The surface this binder covered, on a YpiF family protein from Bacillaceae, had two neighbouring parts: a helix near the C-terminus with exposed hydrophobic side chains, and a loop bearing lysine and arginine, flanked by the protein's N-terminal stretch.

The target sequence: MRWTIKDIDMYLKSADYVDSAIIPLIPFGLGSNIKSTVTMGEFIGMITNELERQFKGRLLLLPQFTYMQDEEIETKKNKLFTWCTELKANGIKHIFILTSDSEWKQIESIMEDMLIWLPALPLEHLDDEAYNTMMKEQVNQLIPLFINMWREKNK

The starting minibinder, 64 residues long: GLEPYLPKFRIFIDYLKGDLDEKDRQFMKFQIRDDAEENEDGITYTDEELDEMVDEIVELWKNQ

Modelled complex:
Amino acid sequence: MRWTIKDIDMYLKSADYVDSAIIPLIPFGLGSNIKSTVTMGEFIGMITNELERQFKGRLLLLPQFTYMQDEEIETKKNKLFTWCTELKANGIKHIFILTSDSEWKQIESIMEDMLIWLPALPLEHLDDEAYNTMMKEQVNQLIPLFINMWREKNK
Amino acid sequence: GLEPYLPKFRIFIDYLKGDLDEKDRQFMKFQIRDDAEENEDGITYTDEELDEMVDEIVELWKNQ
Repeated sequence: MRWTIKDIDMYLKSADYVDSAIIPLIPFGLGSNIKSTVTMGEFIGMITNELERQFKGRLLLLPQFTYMQDEEIETKKNKLFTWCTELKANGIKHIFILTSDSEWKQIESIMEDMLIWLPALPLEHLDDEAYNTMMKEQVNQLIPLFINMWREKNK
Repeated sequence: GLEPYLPKFRIFIDYLKGDLDEKDRQFMKFQIRDDAEENEDGITYTDEELDEMVDEIVELWKNQ
């Protein structure tokens, strides 16, 4: 379900079964690596939209978590963790954090929630058929990660 | 029939090995209900009808 009034009405009717959330991590920066930064954000936005479509009825796609890329990782982590605390306080059991920024991988061992790092793919040259095929393949490869998380924590 | 839903759920059911818990079933029922609304065919399903549809999809999966 998306972060819209229409979808929130559906979420409120199904809250007992919507136990998962996706947090898309979107870097912001105007430095010399701006093209790479924008590519990471675009890719994560697109893949999380497709994951929402795949799992609509089970998970909530949150507003993007936008952060200053040059900010210290401890500061960014603390801000992200306040979102995770709020979600868990409101019945979300499984949080999936998606990023193409490799900096987050360096703290994966201290994260309580599922970090999914994906290499960003340049999508600007794909026609609609190639885009749909690539997105379907990416989503299909991620399905087991979601199922495994649901089965391990629900035991 | 329900044969168009098998490709939609096949990877999901494969990884579950056909063993659906209550949240898995509610997810599938939600997806079927949402698909019926999106296609604007005017069909609404009762909760019992959706449960039967999920059971039939699992049976189709078993027989492939």

All structures and outcomes here were computed, not measured, so real binding may differ.

At the start, the binder's first helix lay along the target helix, around I147. The binder loop that followed reached the target's R151, and the second helix ran past the target's Y17 and across its Q54 to R58 stretch. Every replacement was made in the binder, on the best design so far.

The first step, Q31H with D34E, was predicted to diminish binding greatly. Both second-helix residues had held the target's K56, Q31 by a hydrogen bond to its backbone and D34 by a salt bridge. The variant could not be placed reliably, so its contacts were unknown, and it was dropped.

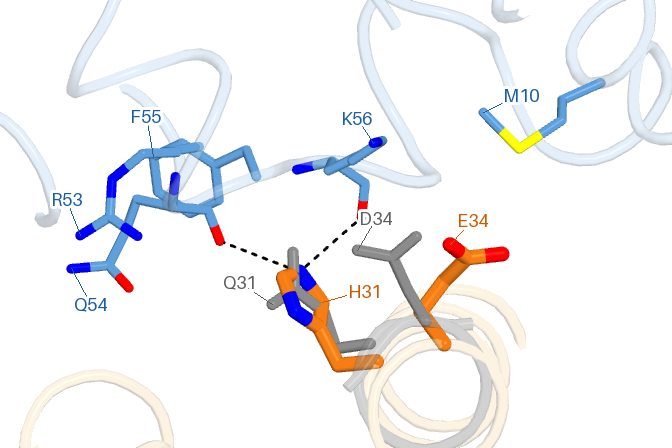
Q31H and D34E near target Q54 and K56, with old side chains gray, new ones orange and target residues blue. Throughout, dashed lines are the polar contacts of just the one model drawn; a bond that most other predictions lack is treated as absent in the text.

Next, Y15R with Q31E scored far below the start. The binder's Y15 had rested on the target's P144 and I147, and Q31 had bonded to the K56 backbone. No dependable arrangement emerged. Glutamate lacks glutamine's hydrogen-bond donor, which may have mattered, but either replacement could have been responsible.

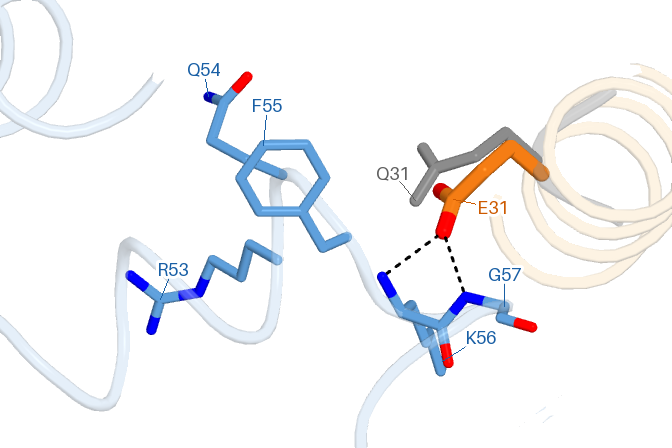
Q31E beside the target's R53 to G57.

L16E, D21G and D34E together were predicted to bind much worse, with no clear placement. The binder's L16 had touched the target's I147 and R151, while D21 had paired with R151 and D34 with K56. Putting a charge against isoleucine while deleting a salt bridge was plausibly costly.

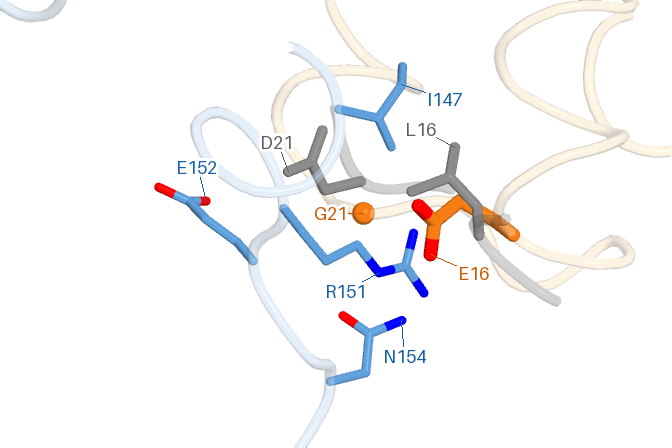
L16E and D21G near target I147 and R151.

E22K with Q26N scored about level with the start and was not kept. Binder position 22 went from grazing the target's Y17 to leaning on it, and the shorter N26 still reached that tyrosine. This edge seemed to tolerate some variation, even a charge reversal.

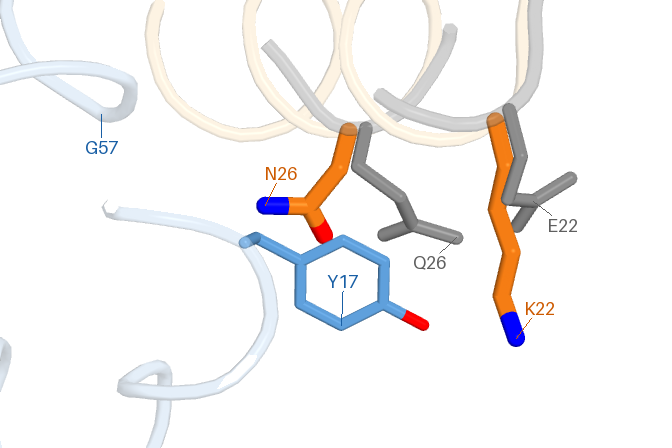
Q26N and E22K with target Y17 and G57.

Then E22V with K23D was predicted to diminish binding. The binder's K23 had formed a salt bridge with the target's D19; aspartate only brushed R58 and N154, and V22 found no lasting partner. The binder's D24 also lost its bridge to the target's R58, and F27 slipped off K56 and R58. An acid facing an acid may have displaced the helix, and the start remained in place.

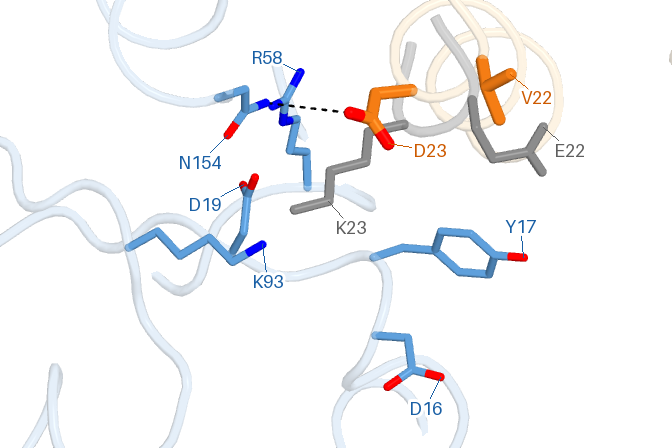
K23D and E22V near target Y17, D19 and R58.

The step combining F12A, D21M and Q31I scored far below the start. It removed a ring from the target's I147, a charge from beside R151 and a hydrogen-bonding side chain from the K56 backbone. With no trustworthy model of the complex, those losses could not be weighed separately.

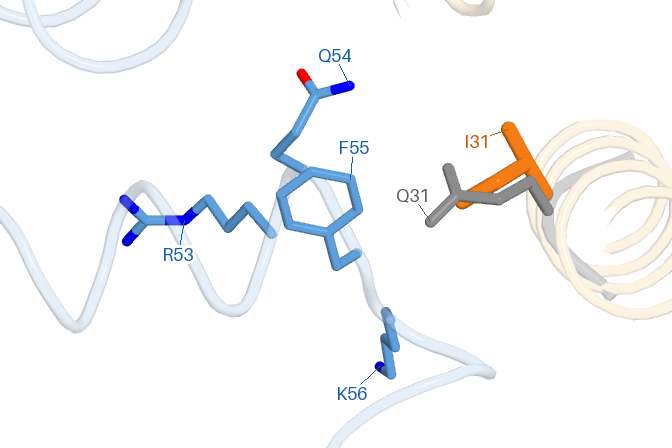
Q31I laid onto the earlier design's pose, beside target R53 to K56.

F12L, D19Y and Q26L were predicted to bind far worse. Previously, the binder's F12 had met the target's I147, the backbone of binder D19 had bonded to R151, and Q26 had lain against Y17. The variant's position was uncertain, so its contacts offered no explanation.

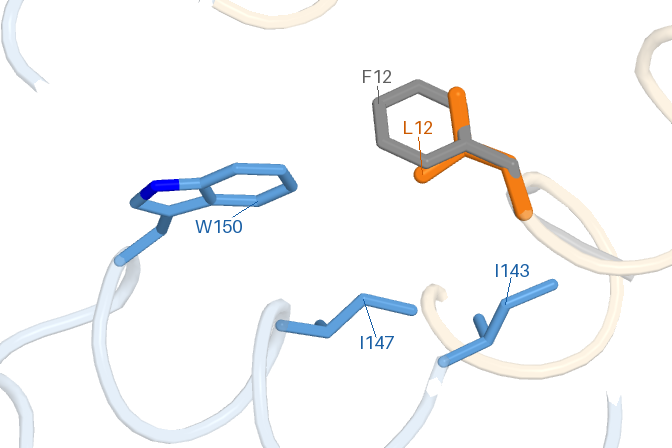
F12L among target I143, I147 and W150.

P7E with Q26E was predicted to boost binding, and became the best design so far. Binder position 7, in the first helix, had no stable contact before or after. E26 stayed against the target's Y17, and the binder's E22 now settled against that tyrosine and hydrogen-bonded to it. A better hold there was a plausible cause, though neither replacement was tested alone.

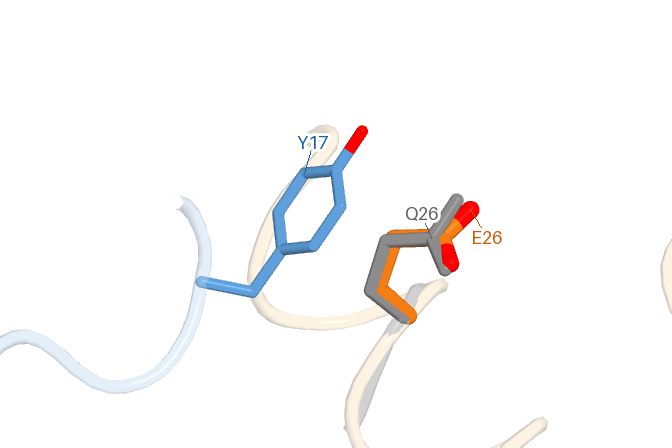
Q26E beside target Y17.

I11H with D21Q scored below that design. The binder's I11 had nestled against the target's N140 and I143, whereas histidine made no consistent contact. Q21 still touched the target's R151, but a hydrogen bond took the place of the salt bridge. Lost hydrophobic contact, lost charge pairing or both could have explained the decline.

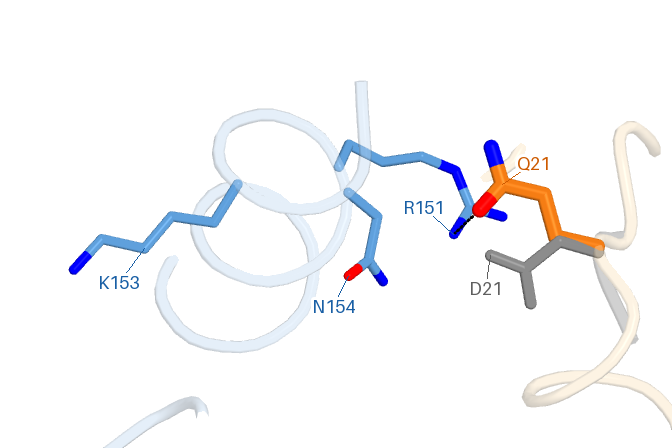
D21Q near target R151, K153 and N154.

L20I, E22Q and E26D were predicted to diminish binding sharply. Binder loop position 20 still only skimmed the target's R151, and D26 still met Y17. But Q22 let go of that tyrosine, and the binder's F27 lost touch with the target's R58. Three chemically mild replacements had together loosened the modelled second-helix contacts.

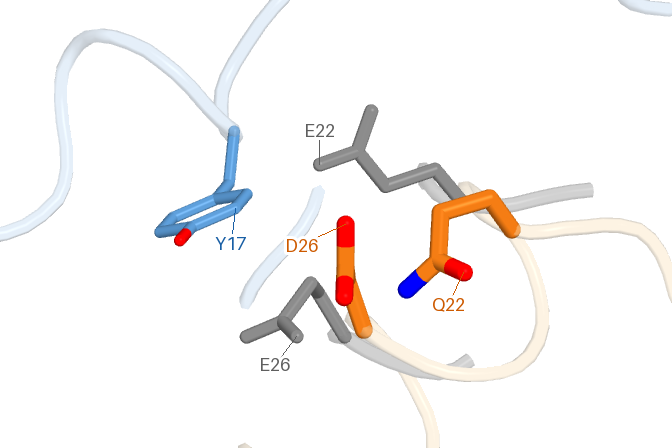
E26D and E22Q around target Y17.

E22Y with D24Y scored far below the best design so far. The binder's Y22 stayed on the target's Y17 and hydrogen-bonded to D16 instead. D24, however, had bridged the target's R58 and R151, and tyrosine traded both for contact with W150. The binder's D19 and D21 lost R151 too. New contacts, including a backbone bond from binder Y15 to R151, apparently could not replace that charged network.

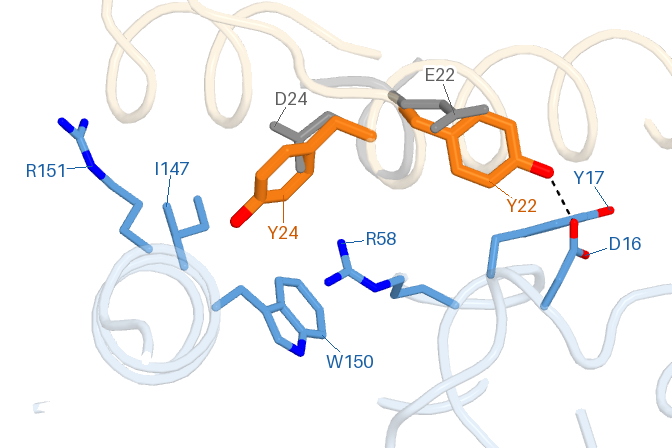
D24Y and E22Y with target D16, Y17, R58, W150 and R151.

Y15E with F27Y was predicted to bind better, and both were carried forward. E15 kept the contacts with the target's P144 and I147, so a ring was not essential there. Y27 stayed on the target's F55 and R58, no longer rested on K56, and hydrogen-bonded to both the backbone and side chain of Q54. The added hydroxyl may have helped, though its effect was not isolated.

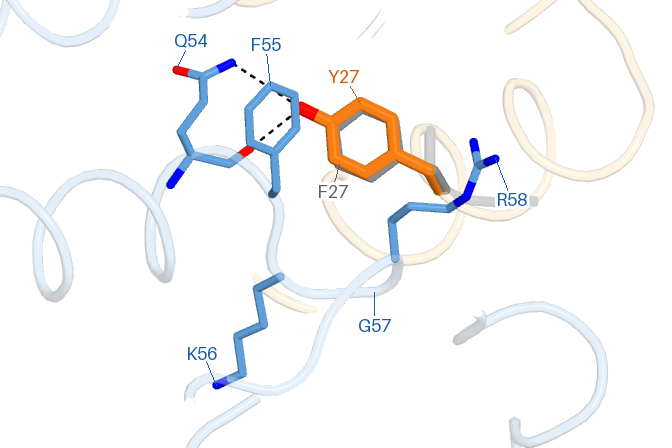
F27Y against the target's Q54 to R58.

L20Y with D34Q then scored below this design. Even as tyrosine, binder position 20 hardly reached the target's R151. Neutral Q34 gave up the salt bridge to the target's K56, only grazing it and M10. The binder's F12 gained contact with F55, but Q31 lost a bond to the target's Q54 backbone. The result suggested that position 34 benefited from a negative charge.

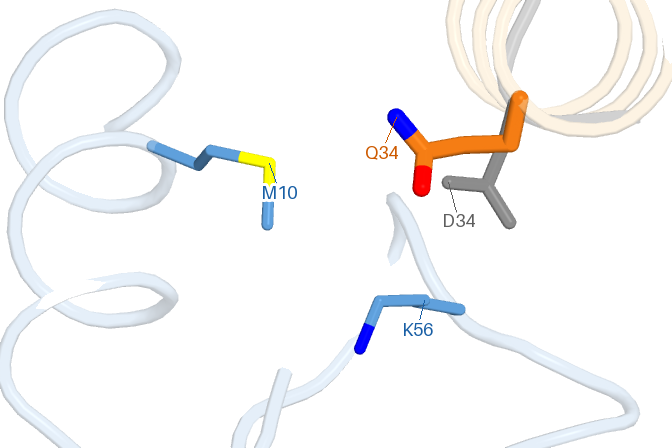
D34Q near target M10 and K56.

L16I, D24N and F30L were predicted to bind much worse, and gave no convincing complex. The binder's L16 had lain on the target's I147 and R151, D24 had paired with both arginines, and F30 had covered M1, K56 and G57. Neutralizing the acid or shrinking the ring could have hurt, as could altered branching at 16.

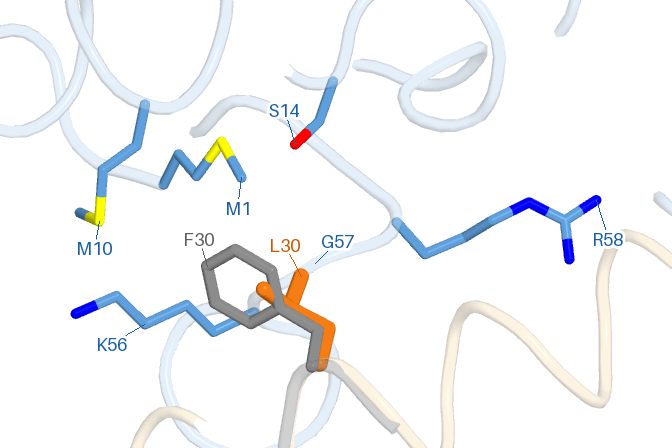
F30L laid onto the earlier design's pose, near target M1, M10, K56 and G57.

D19N, Y27M and D34E were predicted to boost binding, and all were kept. N19 lost its predecessor's backbone bond to the target's R151. M27 gave up the bonds to Q54 and fitted against the target's F55, G57 and R58. E34 kept the K56 salt bridge and lay along that lysine, despite the target's acidic D7 nearby. Meanwhile, the binder's K8 gained hydrogen bonds to the target's R53 and Q54, and F12 reached F55. Flexible methionine may have let the first helix settle closer, though the credit could not be divided. D34E had also appeared in two poor combinations, which showed how hard it was to judge one replacement from a group.

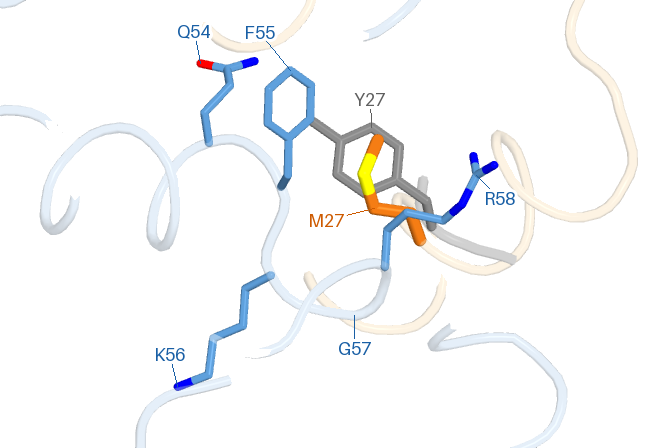
Y27M with target F55, G57 and R58.

E15K with M27R scored far below that design and was discarded. The binder's E15 had touched the target's P144 and I147, and M27 had sat against F55, G57 and R58. The variant had no reliable placement, but arginine beside the target's R58 would be expected to be repelled, and the charge reversal at 15 may have contributed.

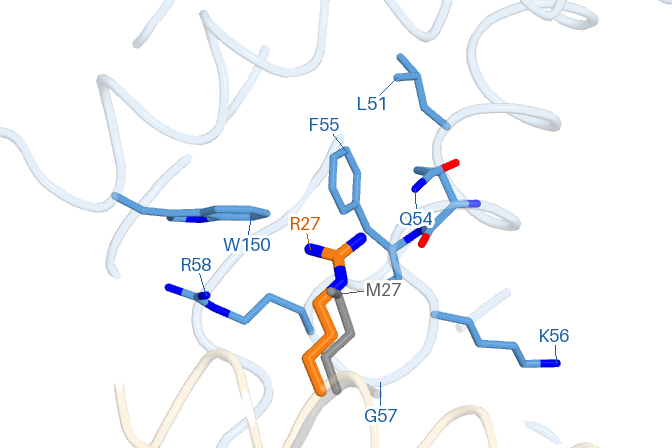
M27R laid onto the earlier design's pose, near target F55, K56 and R58.

The overall best design therefore carried P7E, Y15E, D19N, Q26E, F27M (by way of tyrosine) and D34E. It scored far above the start, with a confidently predicted interface.

Its sequence: GLEPYLEKFRIFIDELKGNLDEKDREMMKFQIREDAEENEDGITYTDEELDEMVDEIVELWKNQ

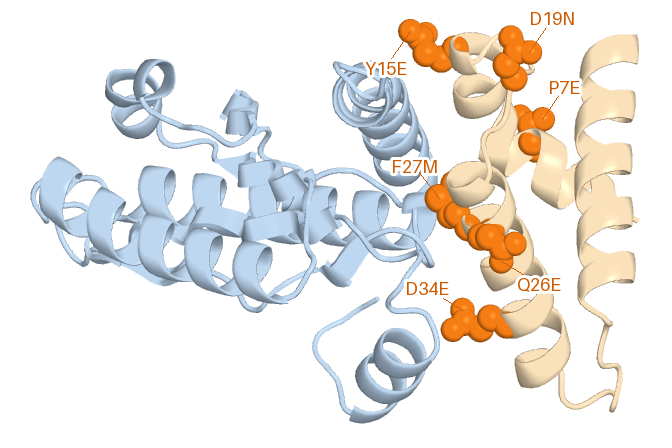
The whole final complex, with the target pale blue, the binder pale orange and side chains that differ from the start as orange spheres.

So what did this target want? The predictions favored hydrophobic side chains at binder positions 11, 12 and 16, around the target's I143 and I147, with glutamate acceptable at 15. Over the target loop, they favored a large uncharged residue at 27, methionine in the best design, phenylalanine at 30 and glutamine at 31 to bond with the backbone, alongside hydrogen bonds from the binder's K8.

Around that core, they favored complementary charges: binder acids at 21 and 24 for the target's R151 and R58, at 34 for K56 and at 38 for K6, and lysine at 23 for the target's D19. Glutamates at 22 and 26 suited the target's Y17. What they disfavored, always in combined replacements, was removing the acids at 21, 24 or 34, making 23 acidic or 27 basic, replacing Q31, and making the hydrophobic core smaller or more polar.